Researcher: The target is UPF0102 protein CME58_09620 from Gammaproteobacteria, possibly just one domain of it. Its site spans helices, strands and connecting loops, and the binder is an antibody Fv.

Target sequence: MRTVGQHWERCAEAYLSRQGLQSIARNFATRHGEIDLIMLDDHHIAFVEVRYRSASRFGDARLSVTAAKQRRVRRCAQSFLQTHPAWQSYPCRFDVIAYDAHRDVHEPLWLRAAFDTTTGMS

Starting design: VH: EVQLVESGGGLVQPGGSLKLSCAASGFTFSDYHMNWVRQAPGKGLEWVARIRNKDFDYDTYYADSVKDRFTISRDDSKNTAYLQMNNLKTEDTAVYYCARDTGDGLFKIEYWGQGTLVTVSS VL: QTVVTQEPSLTVSPGGTVTLTCGSSTGARIKPNLVNWVQQKPGQAPRGLIGSIFTKASGTPARFSGSLLGGKAALTLSGVQPEDEAEYYCLLLQGLTAVFGGGTKLTVL

Modeller: I mark the binder's heavy and light chains H: and L:, and leave target residues unprefixed. Numbering runs sequentially along each chain. The site includes helical R10, E13, A14, S17 and W87, strand residues Q22 to R26, L40 and D41, and loop residues G20, D42, H43 and Y90. Every structure, and every verdict on whether binding rises, falls or holds, is computed rather than measured. Each design is compared with its parent, the best one so far.

Researcher: In CDR-H3, H:G103 grazes I24, and H:G105 makes a backbone hydrogen bond to Q22. Does H:G103N+H:G105D hurt binding?

Modeller: Yes, it is predicted to hurt badly, so the parent stays. No reliable pose emerges to show new contacts. Glycine fits tight spaces and allows unusual backbone angles, and the loop may need that at one or both positions.

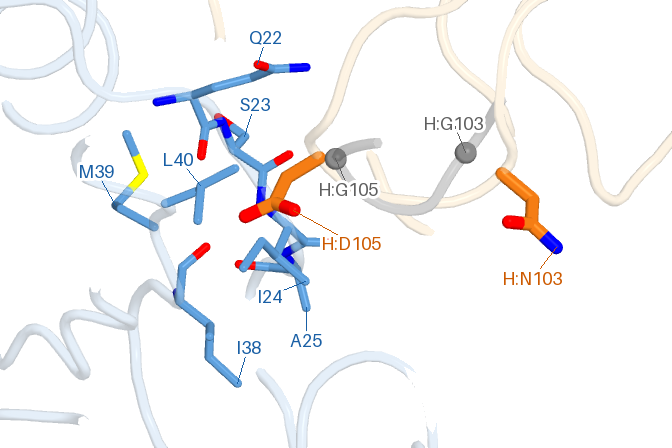
H:G103N+H:G105D is laid onto the parent's pose near Q22, I24 and L40, with old side chains gray, new ones orange and target residues blue. These views use one predicted model apiece and draw its polar contacts as dashes; the discussion ignores those that don't recur across predictions.

Researcher: H:D59 in CDR-H2 forms salt bridges with R10 and R26, close to the like-charged E13. L:L34 in CDR-L1 rests against G20. True or false: H:D59L+L:L34T binds less tightly than the parent.

Modeller: True, predicted binding is far weaker, and neither mutation is kept. The variant cannot be placed with confidence. Leucine cannot pair with the arginines, and threonine may cover G20 less well, but their effects are not separable here.

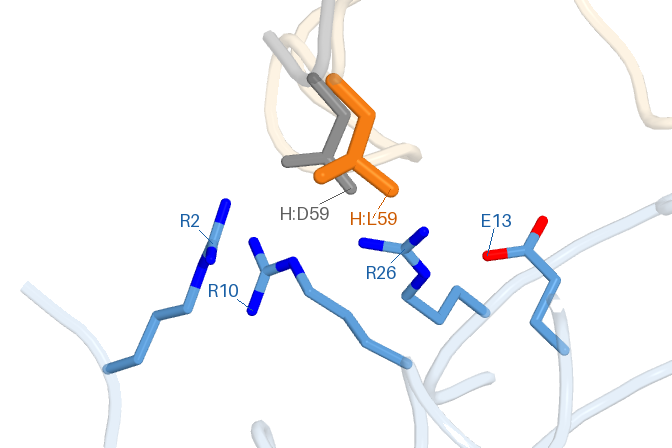
H:D59L is overlaid on the parent's pose, with R10, E13 and R26.

Researcher: L:P32 in CDR-L1 lies against D42, and L:I53 in CDR-L2 against L40, H43 and Y90. Does L:P32S+L:I53L undermine what the parent does well?

Modeller: No, it builds on it, with better predicted binding, and becomes the parent. L:S32 hydrogen-bonds to D42, while L:L53 sits against H43 and Y90. A hydroxyl plausibly suits the carboxylate better than a proline ring does, although the leucine's different shape could also account for the gain.

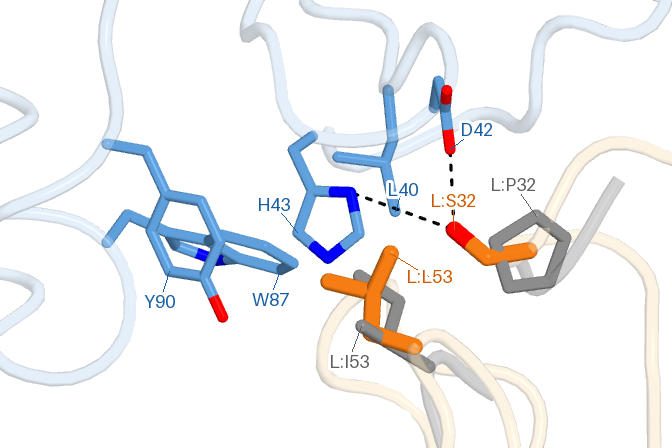
L:P32S+L:I53L is shown with L40, D42, H43 and Y90.

Researcher: H:D57 in CDR-H2 makes salt bridges to R10 and R26, and H:L106 in CDR-H3 leans on W87. How does H:D57S+H:L106V change affinity?

Modeller: It probably lowers it, and by a lot in the prediction, so the parent stands. There is no dependable pose to inspect. Serine gives up the charge that complements the arginines, and the shorter valine may fall short of the tryptophan. Either could be responsible.

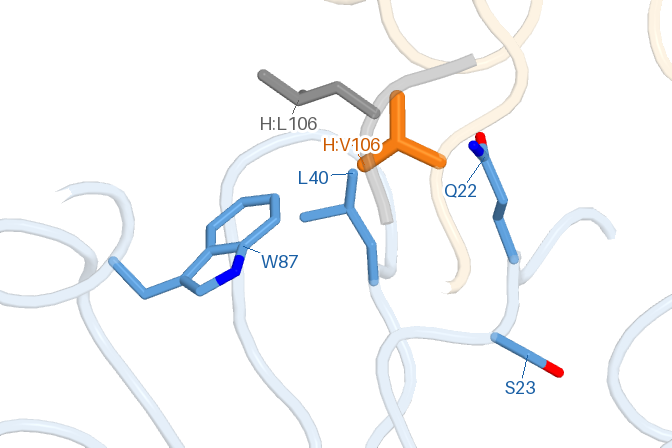
H:L106V is superposed on the parent's pose, beside Q22, L40 and W87.

Researcher: In this parent, H:R52 in CDR-H2 just brushes S23, and L:S32 has its hydrogen bond to D42. Tell me whether H:R52K+L:S32D leaves binding better or worse.

Modeller: Worse, as modelled, and it is dropped. H:K52 still only brushes S23. L:D32 makes a backbone hydrogen bond to D42 and both touches and hydrogen-bonds to H43, while L:K31 gains contact with D42. But the new aspartate puts a negative charge beside D42. That repulsion may outweigh the added contacts, though the heavy-chain mutation could contribute.

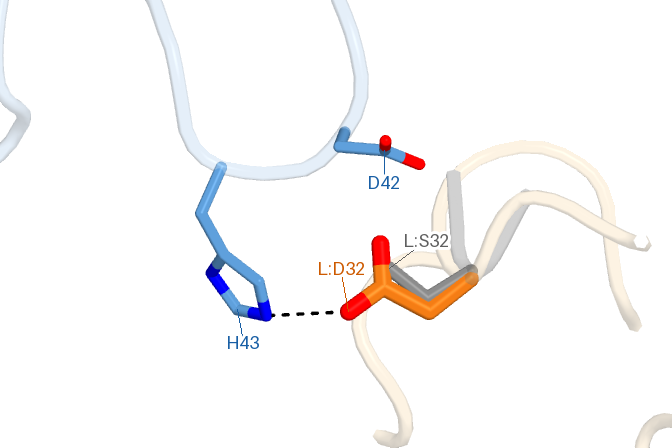
L:S32D is shown beside D42 and H43.

Researcher: Take L:S32N alone, again replacing the serine that bonds to D42. Could it cost the binder some of its grip?

Modeller: Yes, the predicted grip loosens greatly, so serine stays. No trustworthy pose shows what the asparagine touches. Since it is neutral, charge repulsion cannot be the only hazard at this position. My inference is that it favors a compact side chain.

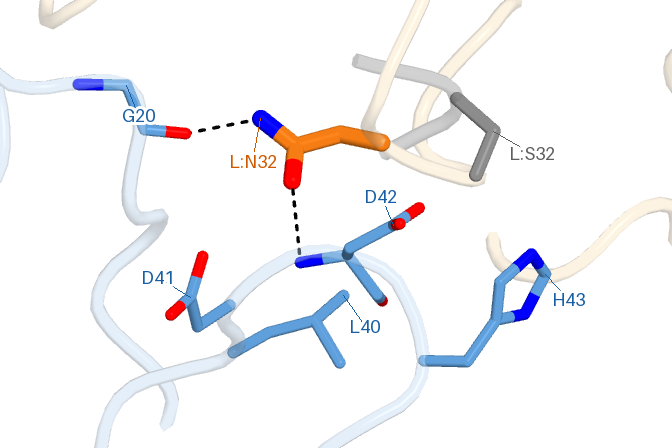
L:S32N appears with G20, L40, D41, D42 and H43.

Researcher: H:F56 in CDR-H2 lies across S23, A25 and R26, with a backbone hydrogen bond to R26, and L:S32 still bonds to D42. Does H:F56Y+L:S32D hurt binding?

Modeller: Yes, computed binding falls sharply, and the parent is retained. The binding geometry is unresolved. The aspartate may again sit poorly beside D42, and tyrosine's hydroxyl may be hard to accommodate against the strand. Both designs containing L:S32D carry another mutation, so the tyrosine's own effect remains unknown.

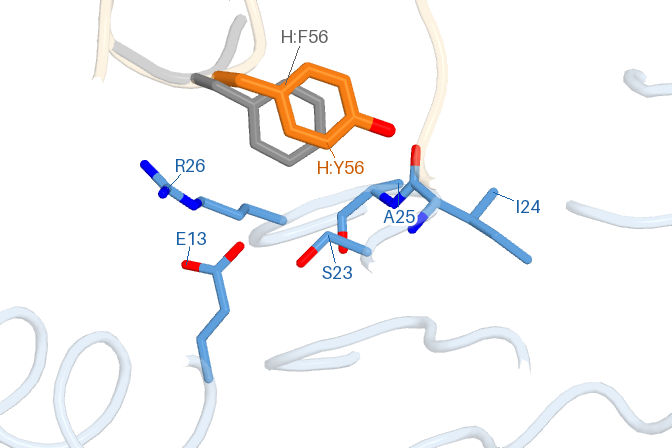
H:F56Y is laid onto the parent's pose, alongside S23, I24, A25 and R26.

Researcher: H:D104 in CDR-H3 has only glancing contact with I24 and W87, while L:L96 in CDR-L3 nestles against A14 and S17. True or false: H:D104F+L:L96K binds less tightly than the parent.

Modeller: True, it is expected to bind much less tightly, and is set aside. Without a credible pose, I can only suggest that a charged lysine suits that small helical patch less well than leucine, or that a bulky phenylalanine disturbs CDR-H3.

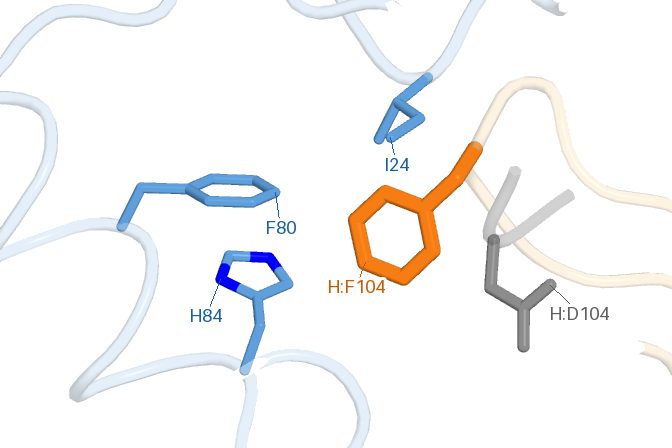
H:D104F is shown with I24, F80 and H84.

Researcher: H:G105 has its backbone hydrogen bond to Q22, and H:F107, also in CDR-H3, skims the same residue. Does H:G105L+H:F107L undermine the parent's binding?

Modeller: Yes, severely in the prediction, so neither mutation carries forward. The complex is too uncertain to read contacts from. Both designs that replace H:G105 fare very poorly, which fits a need for glycine there, but neither tests that position alone.

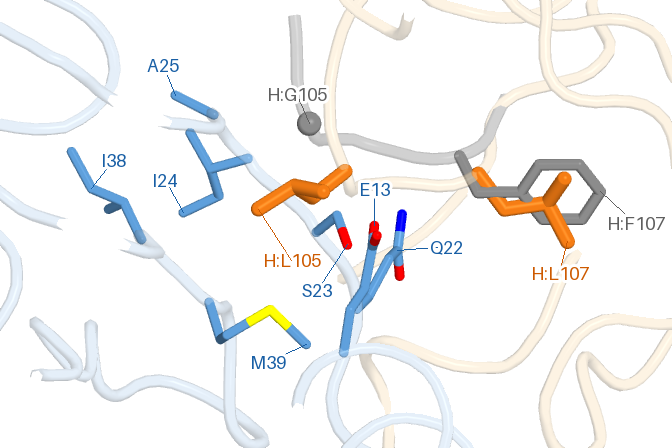
H:G105L+H:F107L is overlaid on the parent's pose near Q22, S23 and I24.

Researcher: H:D101 in CDR-H3 has no persistent target contact, and L:L93 in CDR-L3 rests on Q22. How does H:D101E+L:L93R change affinity?

Modeller: It probably raises it, going by the prediction, and this becomes the parent. H:E101 still has no lasting contact, L:R93 only grazes Q22, and H:F56 loses its backbone hydrogen bond to R26. These contacts do not explain the gain.

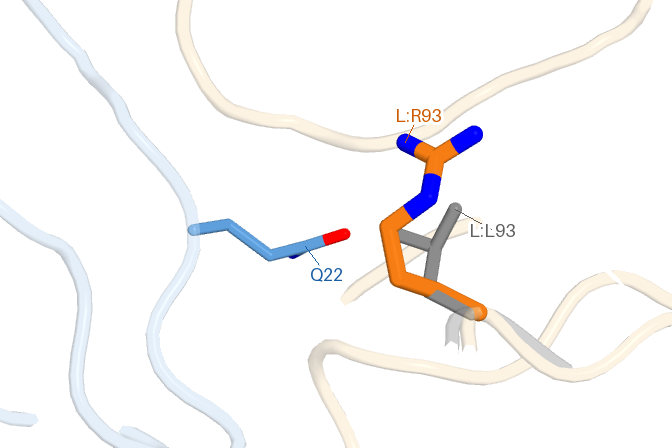
L:L93R is shown next to Q22.

Researcher: The ring of H:F56 still covers S23, A25 and R26. Tell me whether H:F56E leaves binding better or worse than the parent's.

Modeller: Worse, by the computation, so phenylalanine stays. H:E56 forms a salt bridge with R26, but comes near the negative E13 and no longer lies flat against the strand. The new charge pair apparently does not repay the lost packing and added repulsion.

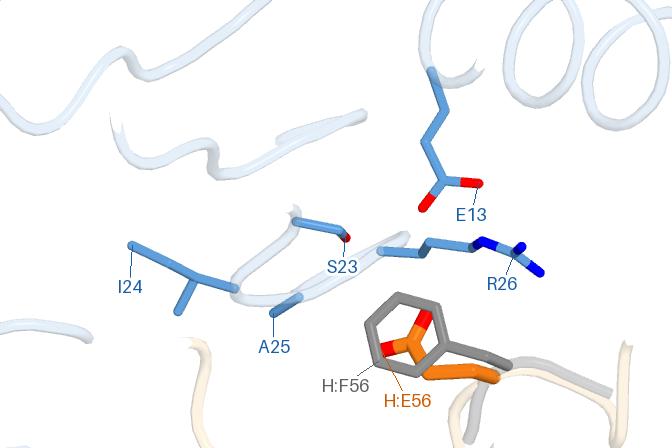
H:F56E appears with E13, S23, A25 and R26.

Researcher: H:D59 pairs with R10 and R26 near E13, and L:R93 lightly touches Q22. Could H:D59Q+L:R93L cost the binder some grip?

Modeller: Yes, the modelled grip loosens a great deal, and the parent stays. H:Q59 hydrogen-bonds to R26 but forms no salt bridges, and the restored L:L93 hardly reaches Q22. A neutral amide seems a poor substitute for a carboxylate beside these arginines, although undoing L:L93R may also cost something.

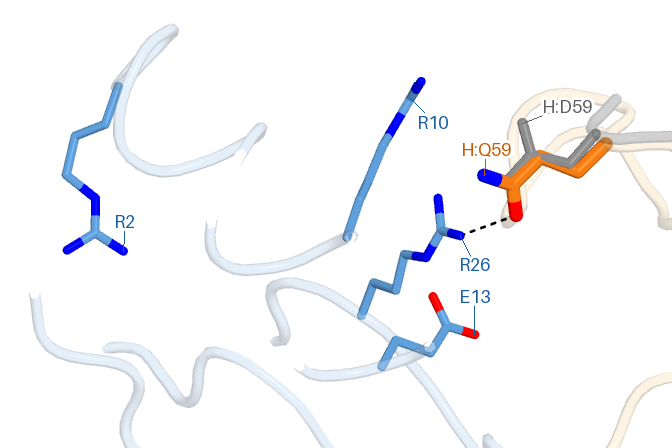
H:D59Q is shown with R10, E13 and R26.

Researcher: In the current parent, L:L53 fits against L40, H43 and Y90. Does L:L53V hurt binding?

Modeller: Yes, the predicted loss is large, and leucine is kept. L:V53 makes no consistent target contact, and L:N33 stops packing against D42. Isoleucine and leucine both reach this patch, so valine is probably just too short, despite its similar chemistry.

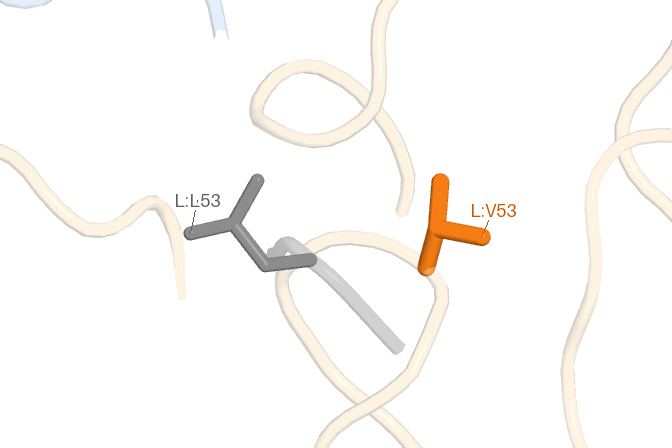
L:L53V is shown with the parent laid onto the new pose and no target residue close enough to draw.

Researcher: L:T55 in CDR-L2 has no stable contact with the target. True or false: L:T55K binds less tightly than the parent.

Modeller: False, it is predicted to bind more tightly, and takes over as parent. L:K55 just reaches Y90, and H:F56 regains its backbone hydrogen bond to R26. Lysine's length or charge may help at the edge of the site, but so faint a contact leaves the reason uncertain.

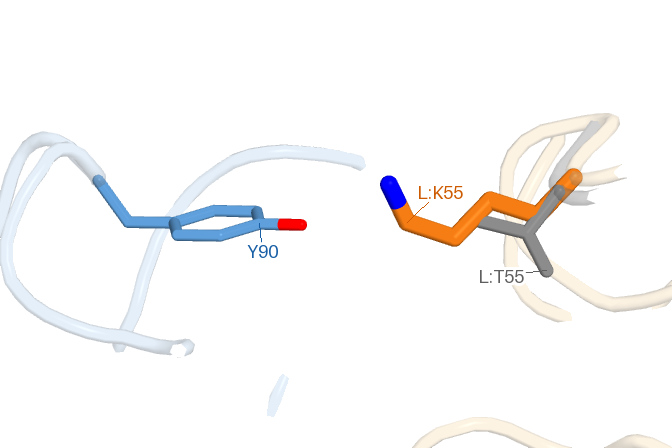
L:T55K is shown near Y90.

Researcher: H:D59 retains its salt bridges to R10 and R26, and L:R93 its light touch on Q22. Does H:D59L+L:R93W undermine what the parent does well?

Modeller: Yes, predicted binding is far weaker, so the parent holds. H:L59 has no sustained target contact, and L:W93 only skims Q22. L:N33 gains a hydrogen bond to Q22, but H:R52 loses its bond to S23, H:F56 its backbone bond to R26, and L:K31 its packing against G20. Every design replacing H:D59 fares much worse, suggesting that its charge matters, though each also changes another residue.

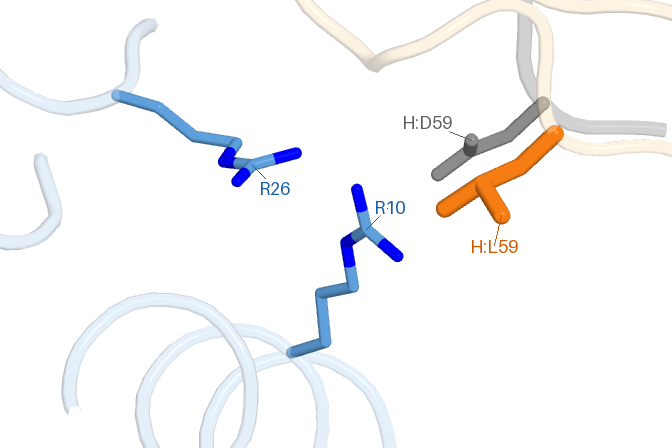
H:D59L is shown with R10 and R26.

Researcher: Which design is best overall?

Modeller: The one carrying H:D101E+L:P32S+L:I53L+L:T55K+L:L93R. Its predicted binding is far better than the starting design's, and its interface is modelled with confidence.

Its sequence: VH: EVQLVESGGGLVQPGGSLKLSCAASGFTFSDYHMNWVRQAPGKGLEWVARIRNKDFDYDTYYADSVKDRFTISRDDSKNTAYLQMNNLKTEDTAVYYCARETGDGLFKIEYWGQGTLVTVSS VL: QTVVTQEPSLTVSPGGTVTLTCGSSTGARIKSNLVNWVQQKPGQAPRGLIGSLFKKASGTPARFSGSLLGGKAALTLSGVQPEDEAEYYCLLRQGLTAVFGGGTKLTVL

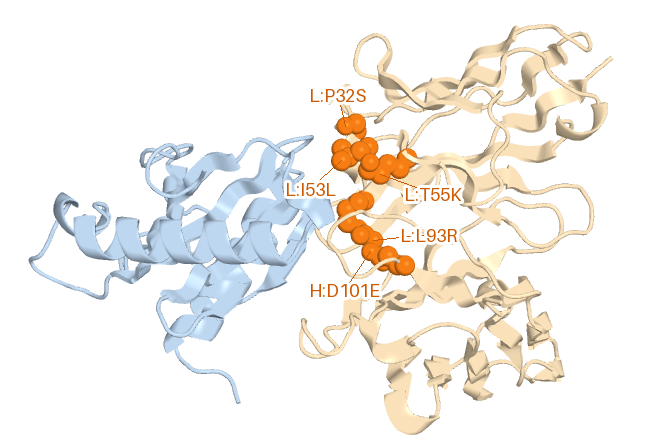
The whole final complex is shown with the target pale blue, the binder pale orange and side chains that differ from the start as orange spheres.

Researcher: What does this target want from a binder?

Modeller: In CDR-H2, the predictions favor carboxylates at H:D57 and H:D59 facing R10 and R26, with a nonpolar ring at H:F56 along the strand. H:R52 pairs with E13 in the best model. In CDR-H3, H:L106 meets W87 and H:F107 meets Q22, and the glycines H:G103 and H:G105 look worth keeping. Apart from H:F56, the evidence for these positions comes from paired mutations.

On the light chain, they favor a small hydrogen-bond donor at L:S32 beside D42, a hydrophobic side chain at L:L53 long enough to reach H43 and Y90, and lysine at L:K55. L:K31 pairs with D41, L:N33 bonds to the target's backbone, L:L34 covers G20 and Q22, and L:L96 covers A14 and S17. H:E101 and L:R93 are favored together, for no clear structural reason.

The predictions argue against removing the acids that face the arginines, placing new acids beside D42 or E13, enlarging L:S32, shortening L:L53, or trading the packing of H:F56 for a salt bridge.